# Nanobody mutations against the immunity protein Imm1

The target is the immunity protein Imm1 from Paenibacillus.

Target sequence: MYANDFNGEIVINTESQVVEFIRNRPAFNANQFIFTFEEIGIPQLCAFVRDDYCVLYFLDSEQKGTFASYGEDNIRDETITFYENVHGAEVVLASTMVITVKQMTDACTEFFKTKTRPTCIKWMEL

Starting nanobody, numbered sequentially along the chain: QVQLQESGGGLVQPGGSLRLSCAASGRLFSALGLGWFRQAPGKGREFVASISGIPGSTDYTDSVKGRFTISRDNAKNTMYLQMNNLKPEDTATYYCARINLMRSSRDPEDYPHWGQGTQVTVSS

Predicted structure:
């Protein structure tokens, strides 16, 4: 599995490598993870993380389209800020999309094993 | 198949404005990073502007900051480059490009998909 974060691309070959990689927080207590298997970039799992907040996107295919995570948490703020790089490029996302770090970990691990849209979280079709 | 088609180039006086369009095919248009690059005669392709996939952060080369604005209309599968206060040094062939990631890049070698180009000429 190809894995990208703020520091660039690596190749992941084991589930324990997924769990270790997604712990990285290079700046702002944040990261952006992108996981692919193919150079065409589908299927693709993207995960934003900052502090204890996560938002995931899934690019399924031209036929099935794109999905965003749907959270159950009672987050008071309407939006949560995430970052796209070590220089602080801001991404402001709806709090209704936010899931936990454990949910992100389970989703990334499932994607590694199945190469399909994770079933362990709720999704909203975009 | 991913297809990209630029339009809106032309001849303009210094200080003028142009709006470039990049029509894209495919359902994943909104999710993937897009870029504008330009090539002057005898030079390599240089980065102009990029927009990441959803949610779409923007990046610009220093020489165009405050003058150029990249945007995306997901309903029309079209990316735009609004170019204001054009200068002779902006004269080039302009290319749109797409990367197969939700992230964009300043490096043209990261983009597997390219349009055919549209000419922009800034002269009196």
């Amino acid at each position: 599995m190809y894995a990208n974060d703020f520091n660039g691309e690596i190749v992941i070959n084991t589930e324990s490598q997924v769990v270790e990689f997604i712990r990285n927080r290079p700046a702002f207590n944040a990261n952006q993870f992108i996981f692919t298997f193919e150079e065409i970039g589908i299927p693709q799992l993207c995960a934003f993380v900052r502090d204890d907040y996560c938002v995931l996107y899934f690019l399924d295919s031209e036929q099935k389209g794109t999905f965003a995570s749907y959270g159950e948490d009672n987050i008071r703020d309407e939006t949560i800020t995430f970052y796209e790089n070590v220089h602080g490029a801001e991404v402001v996302l709806a709090s209704t999309m936010v899931i936990t770090v454990k949910q992100m970990t389970d989703a990334c691990t499932e994607f590694f094993k199945t190469k399909t849209r994770p079933t362990c979280i709720k999704w909203m079709e975009l | 198949q991913v297809q990209l088609q630029e339009s809106g180039g032309g001849l303009v006086q210094p200080g003028g404005s142009l709006r470039l369009s990049c029509a894209a095919s495919g359902r994943l248009f909104s999710a993937l990073g897009l870029g504008w690059f330009r090539q002057a005669p005898g030079k390599g392709r240089e980065f102009v502007a990029s927009i990441s996939g959803i949610p779409g952060s923007t990046d610009y080369t220093d020489s165009v900051k405050g003058r150029f604005t990249i945007s995306r209309d997901n309903a029309k599968n079209t990316m735009y480059l609004q170019m204001n206060n054009l200068k002779p040094e902006d004269t080039a062939t302009y290319y749109c490009a797409r990367i197969n990631l939700m992230r964009s890049s300043r490096d043209p070698e990261d983009y597997p998909h390219w349009g055919q180009g549209t000419q922009v000429t800034v002269s009196s």

All structures and binding outcomes here are computed predictions, not laboratory measurements.

## N100S

Binder N100, in CDR3, rests against target I40 and hydrogen-bonds to the backbone of target E39, while its own backbone bonds to target Q44. What happens with serine here?

Prediction: The modelled interaction gets weaker, so the starting sequence remains the working design. Serine keeps the contacts with target I40 and Q44, but bonds to the backbone of I40 instead of E39. Asparagine's longer amide may fit this target loop better.

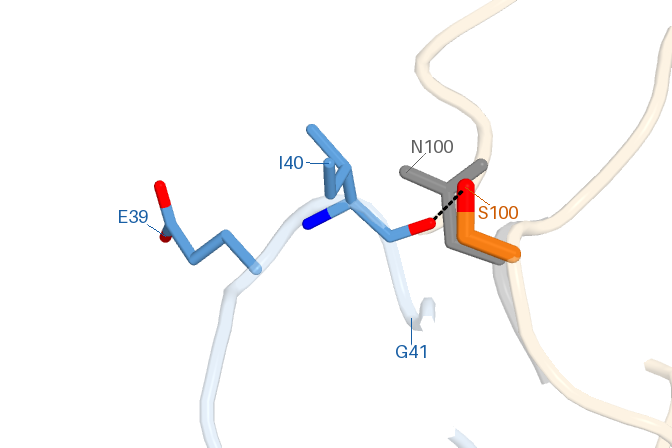
N100S near target E39, I40 and G41, with the old side chain in gray, the new one in orange and target residues in blue. Only one of the repeated predictions is pictured each time, with dashes for its possible hydrogen bonds; the text goes by what most predictions agree on, which may be fewer bonds.

## N100R

How does arginine fare in place of the same asparagine, which touches target E39, I40 and Q44?

Prediction: This mutation is computed to be unfavorable and is dropped. Arginine lies against target E39 without forming a salt bridge. The backbone bond to Q44 survives, but the E39 hydrogen bond and the I40 contact are lost. A precisely placed polar group seems more useful here than an opposite charge.

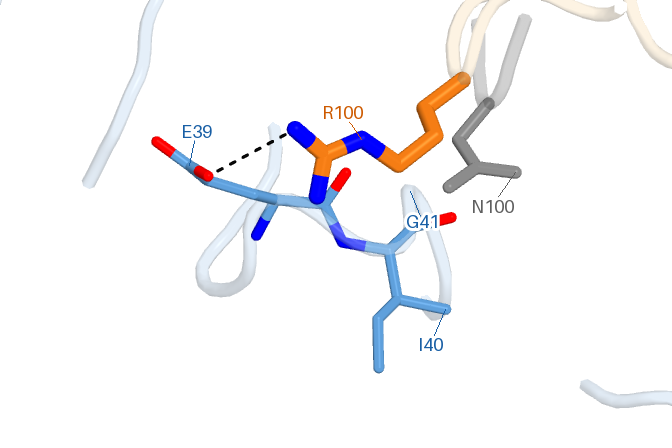
N100R beside target E39, I40 and G41.

## R103E

Binder R103, also in CDR3, hydrogen-bonds to the backbone of target D5 and leans on target I34. What does reversing its charge do?

Prediction: The modelled interaction gets far weaker, and the mutation is discarded. The variant has no reliable binding pose, so its contacts cannot be read. Glutamate cannot donate hydrogen bonds as arginine does, and nearby acidic target residues such as D5 may repel it.

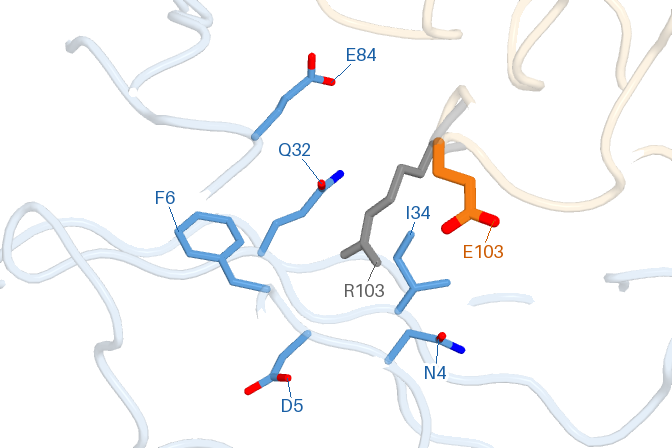
R103E, laid onto the earlier design's pose, near target D5, Q32 and I34.

## L32Y+E109S

Binder L32, in CDR1, only grazes target Q44 and L59, and binder E109, in CDR3, makes no lasting contact with the target. What follows from tyrosine at 32 and serine at 109?

Prediction: The pair is computed to be favorable and enters the working design. Binder Y32 hydrogen-bonds to the backbone of target I40, while S109 still has no stable partner. Elsewhere, binder R27 trades its backbone bond to target E62 for a salt bridge, and binder D59 gains a hydrogen bond to target N85.

The tyrosine hydroxyl offers a plausible explanation, but removing a negative charge could also help against an acidic target. Neither mutation is tried alone, so neither can take the credit.

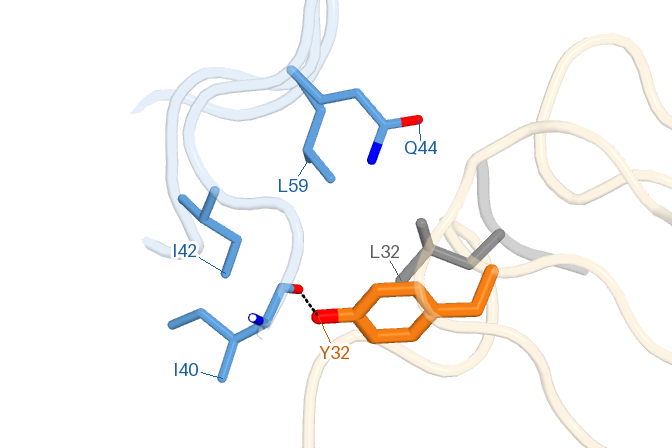
L32Y among target I40, I42, Q44 and L59.

## S57Y+L101Y

Binder S57, in CDR2, hydrogen-bonds to target E84, and binder L101, in CDR3, sits against target I34. What is the effect of tyrosine at both positions?

Prediction: Together they weaken the modelled interaction, and neither is kept. The tyrosine at 57 covers target E84, A89 and V91 but lacks serine's hydrogen bond. The one at 101 touches target I34 and T36 and bonds to target E9. Meanwhile binder P55 loses target F48, and binder D59 loses its bond to target N85. The bulky rings may disturb neighboring contacts, though their separate effects are unknown.

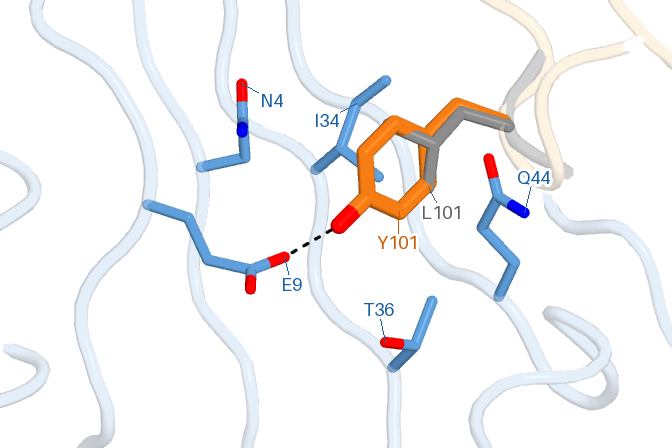
L101Y near target E9, I34 and T36.

## L28F

Binder L28, in CDR1, lies against target I42 and E62. How does phenylalanine compare?

Prediction: The modelled interaction is essentially unchanged, and leucine stays. The ring keeps both contacts and also reaches target I40, while binder R27 fits less closely against target E62. Extra hydrophobic surface here appears to bring no net benefit.

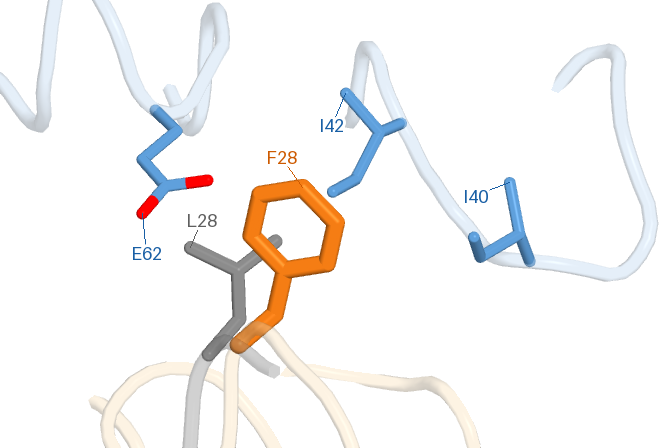
L28F beside target I40, I42 and E62.

## A31Y

Binder A31, in CDR1, touches target L59. What happens when its methyl group gives way to a tyrosine side chain?

Prediction: The modelled interaction gets stronger, and A31Y joins the working design. Tyrosine retains the contact with target L59 and extends to target T66. The ring probably covers strand surface that alanine is too short to reach.

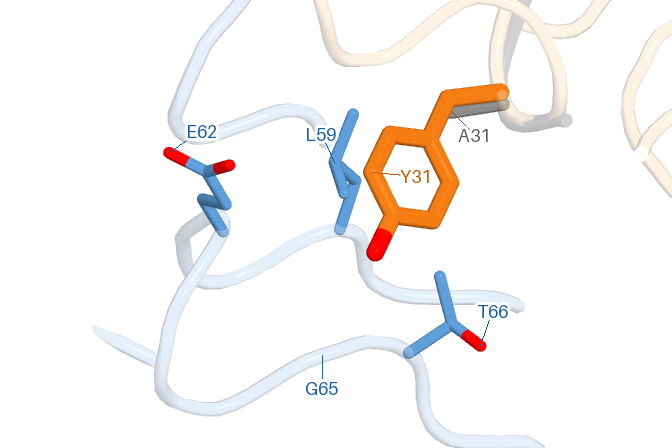
A31Y near target L59, G65 and T66.

## L101T

In the working design, binder L101 nestles against target I34 and Q44. What does threonine do in its place?

Prediction: The mutation is computed to be strongly unfavorable, so leucine is retained. Threonine touches the same target residues, which leaves the size of the drop partly unexplained. Being shorter and more polar, it may fill the space less well. Contacts also change in CDR1: binder R27 loses its salt bridge to target E62, binder L28 leaves target I42, and binder Y32 loses its bond to target I40.

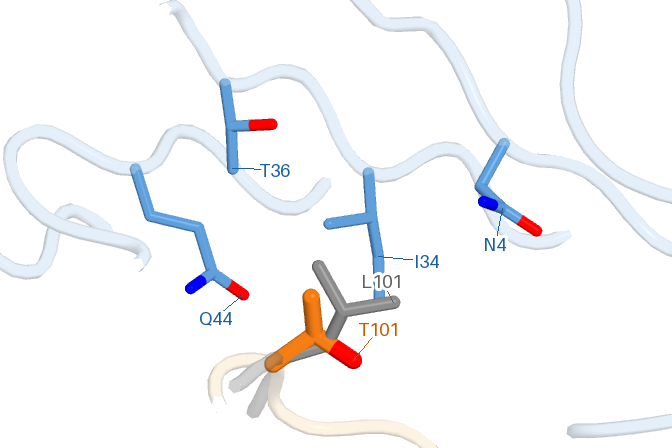
L101T near target I34, T36 and Q44.

## L28N

What if binder L28, which contacts target I42 and E62, becomes a polar asparagine?

Prediction: The change is computed to be about neutral and is not adopted. Asparagine keeps target I42 but not E62, and binder R103 picks up a hydrogen bond to target N4. Position 28 apparently does not need a hydrophobic side chain.

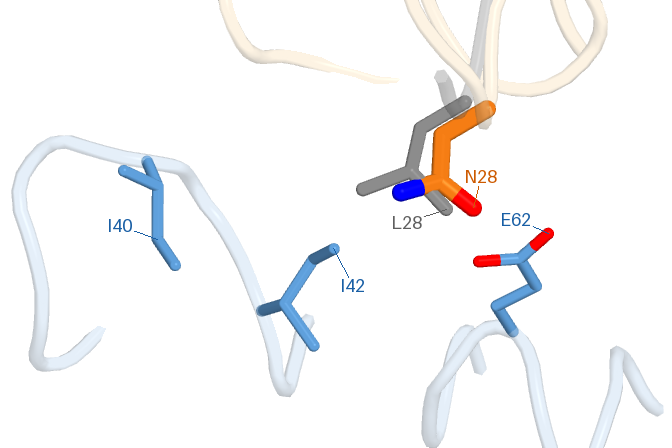
L28N alongside target I40, I42 and E62.

## L28H

How does histidine perform in place of that leucine, next to target I42 and E62?

Prediction: The modelled interaction holds at about the same level, and the working design keeps leucine. Histidine maintains both contacts, and binder Y31 now touches target I42. With phenylalanine, asparagine and histidine all comparable to leucine, this position looks tolerant.

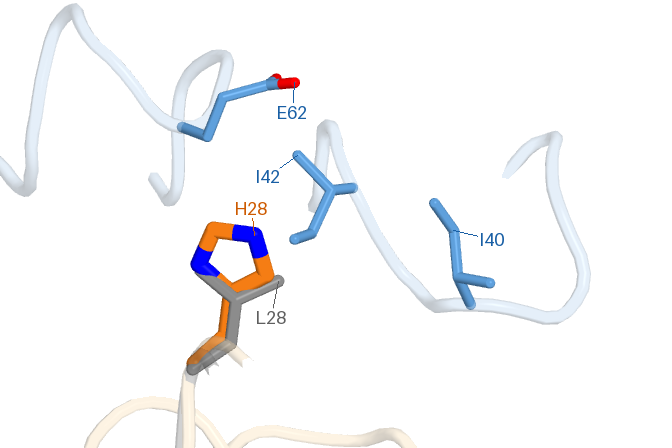
L28H next to target I40, I42 and E62.

## P55M+N100S

Binder P55, in CDR2, sits on a hydrophobic patch of target F48, V91 and L93, while binder N100 engages target E39, I40 and Q44. What comes of methionine at 55 with serine at 100?

Prediction: There is no clear change in the modelled interaction, and the pair is set aside. Methionine touches target F48, Y57 and V91. Serine holds on to target I40 and Q44 but lacks the bond to E39. Binder Y31 gains a contact with target I42 and a bond to the backbone of target D60.

N100S alone is computed to be unfavorable in the starting design, so methionine may be offsetting a loss. The background has changed, however, and P55M is not tried alone.

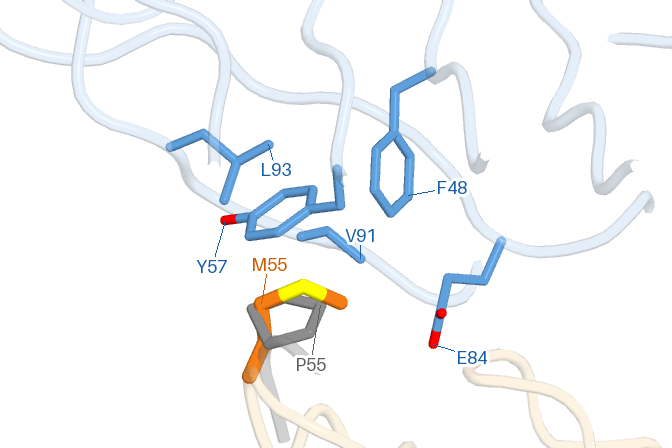
P55M near target F48, Y57, V91 and L93.

## P55V

What happens when the same proline, over target F48, V91 and L93, is replaced by valine?

Prediction: P55V is computed to be favorable and is carried into the working design. Valine contacts target Y57 and V91, giving up F48 and L93. Binder Y31 settles against target I42 and D60 and bonds to the D60 backbone, while binder L101 and M102 lose side-chain contact with target Q44.

Removing proline's backbone constraint may let the nanobody seat differently while keeping a hydrophobic group on the patch. Similar shifts accompany P55M+N100S, so these contacts do not fully explain the gain.

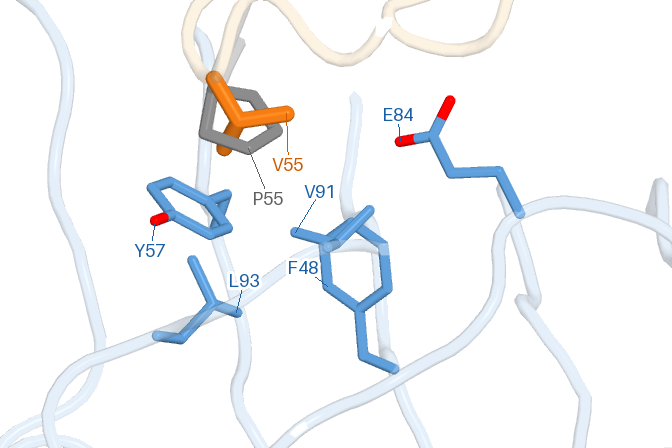
P55V near target F48, Y57, V91 and L93.

## Y31A

Binder Y31 now touches target I42, L59, D60 and T66 and hydrogen-bonds to the backbones of target D60 and G65. What does a return to alanine do?

Prediction: The modelled interaction becomes much weaker, and tyrosine stays. Alanine reaches only target L59 and forms none of the hydrogen bonds. Binder L28 and Y32 also come into contact with target L59, but apparently cannot make up for the missing tyrosine.

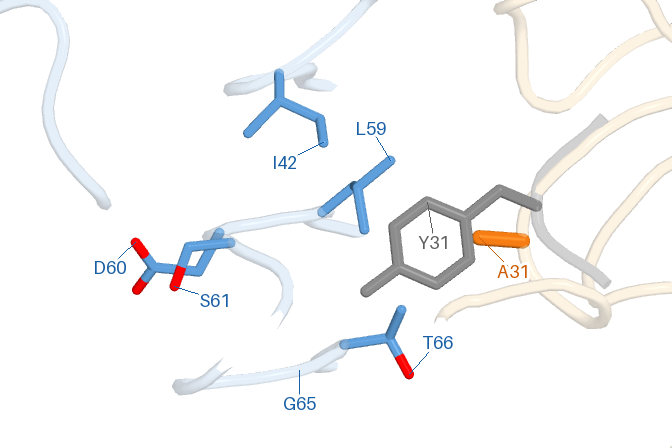
Y31A among target I42, L59, D60, G65 and T66.

## Y31D

How does aspartate compare with this tyrosine, which spans target I42, L59 and T66 and bonds to the D60 and G65 backbones?

Prediction: Y31D is computed to be highly unfavorable and is not kept. Aspartate touches target L59 and hydrogen-bonds to T66, but loses I42, D60 and G65. Its charge may sit poorly near target D60, although the large loss with neutral alanine suggests that missing bulk and reach are enough to explain the result.

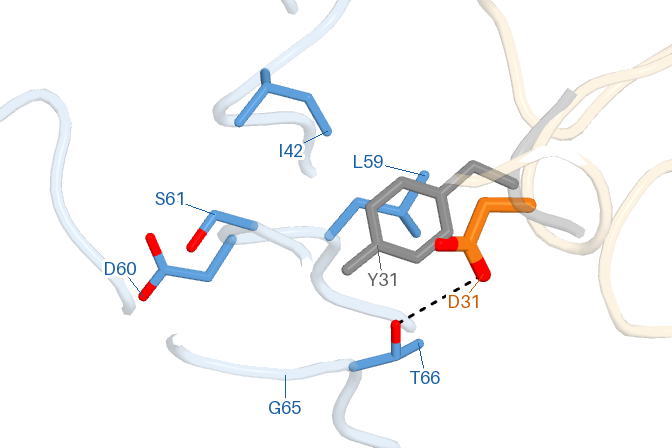
Y31D among target I42, L59, D60, G65 and T66.

## S57T

Binder S57 hydrogen-bonds to target E84. What is the effect of threonine, which adds a methyl group?

Prediction: The computed effect is roughly neutral, so serine remains. Threonine rests against target E84, A89 and V91 without the hydrogen bond, and binder S52 bonds to target E84 instead. That substitute bond and the added contacts may balance the loss.

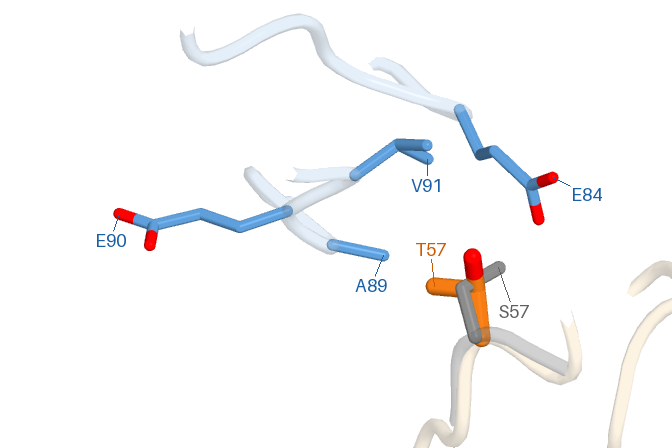
S57T near target E84, A89 and V91.

## Y31A+M102F

Binder Y31 lies across target I42, L59, D60 and T66. Binder M102, in CDR3, contacts target C46, F48, Y57 and L59, and its backbone bonds to target Q44. What results from alanine at 31 with phenylalanine at 102?

Prediction: The pair makes the modelled interaction far weaker and is discarded. Alanine again touches only target L59. Phenylalanine keeps the backbone bond and meets target Q44, C46, Y57, F58 and L59, but not F48. Y31A alone causes a large predicted loss, so this variant shows only that M102F does not rescue it.

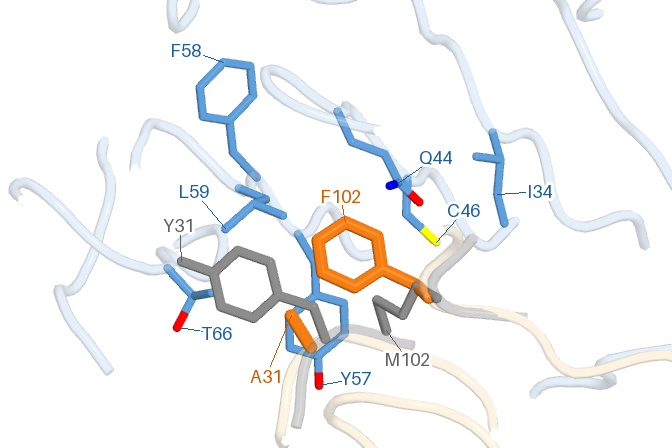
M102F and Y31A near target Q44, C46, Y57, F58, L59 and T66.

## The final design

The best design overall carries A31Y+L32Y+P55V+E109S. Its modelled interaction is far stronger than that of the starting nanobody, and its interface is predicted with confidence.

Final sequence: QVQLQESGGGLVQPGGSLRLSCAASGRLFSYYGLGWFRQAPGKGREFVASISGIVGSTDYTDSVKGRFTISRDNAKNTMYLQMNNLKPEDTATYYCARINLMRSSRDPSDYPHWGQGTQVTVSS

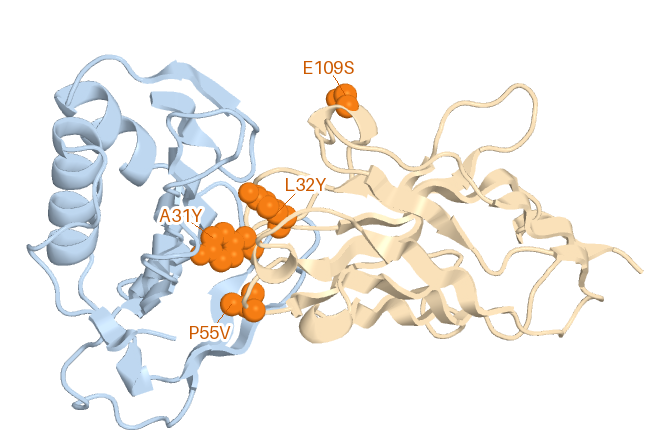
The whole final complex, with the target in pale blue, the binder in pale orange and the side chains that differ from the start as orange spheres.

## What does Imm1 want from a binder?

In CDR1, the predictions favor tyrosine at binder position 31, where it covers target L59 and T66 and bonds to the neighboring loop backbone. Tyrosine at 32 bonds to the backbone of target I40, though its predicted benefit is seen only together with E109S. Binder R27 supplies a salt bridge to target E62, while position 28 accepts varied side chains.

In CDR2, they favor valine over proline at 55, against the hydrophobic surface of target Y57 and V91. Serine and threonine serve about equally at 57, near target E84.

In CDR3, they favor asparagine at 100 for the target's E39 and I40 loop, leucine at 101 against target I34, and arginine at 103 for the backbone of target D5. Binder M102 lies on the hydrophobic strand surface around target C46, F48, Y57 and L59, although no variant isolates its contribution.

The predictions argue most strongly against alanine or aspartate at 31, threonine at 101 and glutamate at 103. They also disfavor serine or arginine as a lone change at 100, and paired tyrosines at 57 and 101.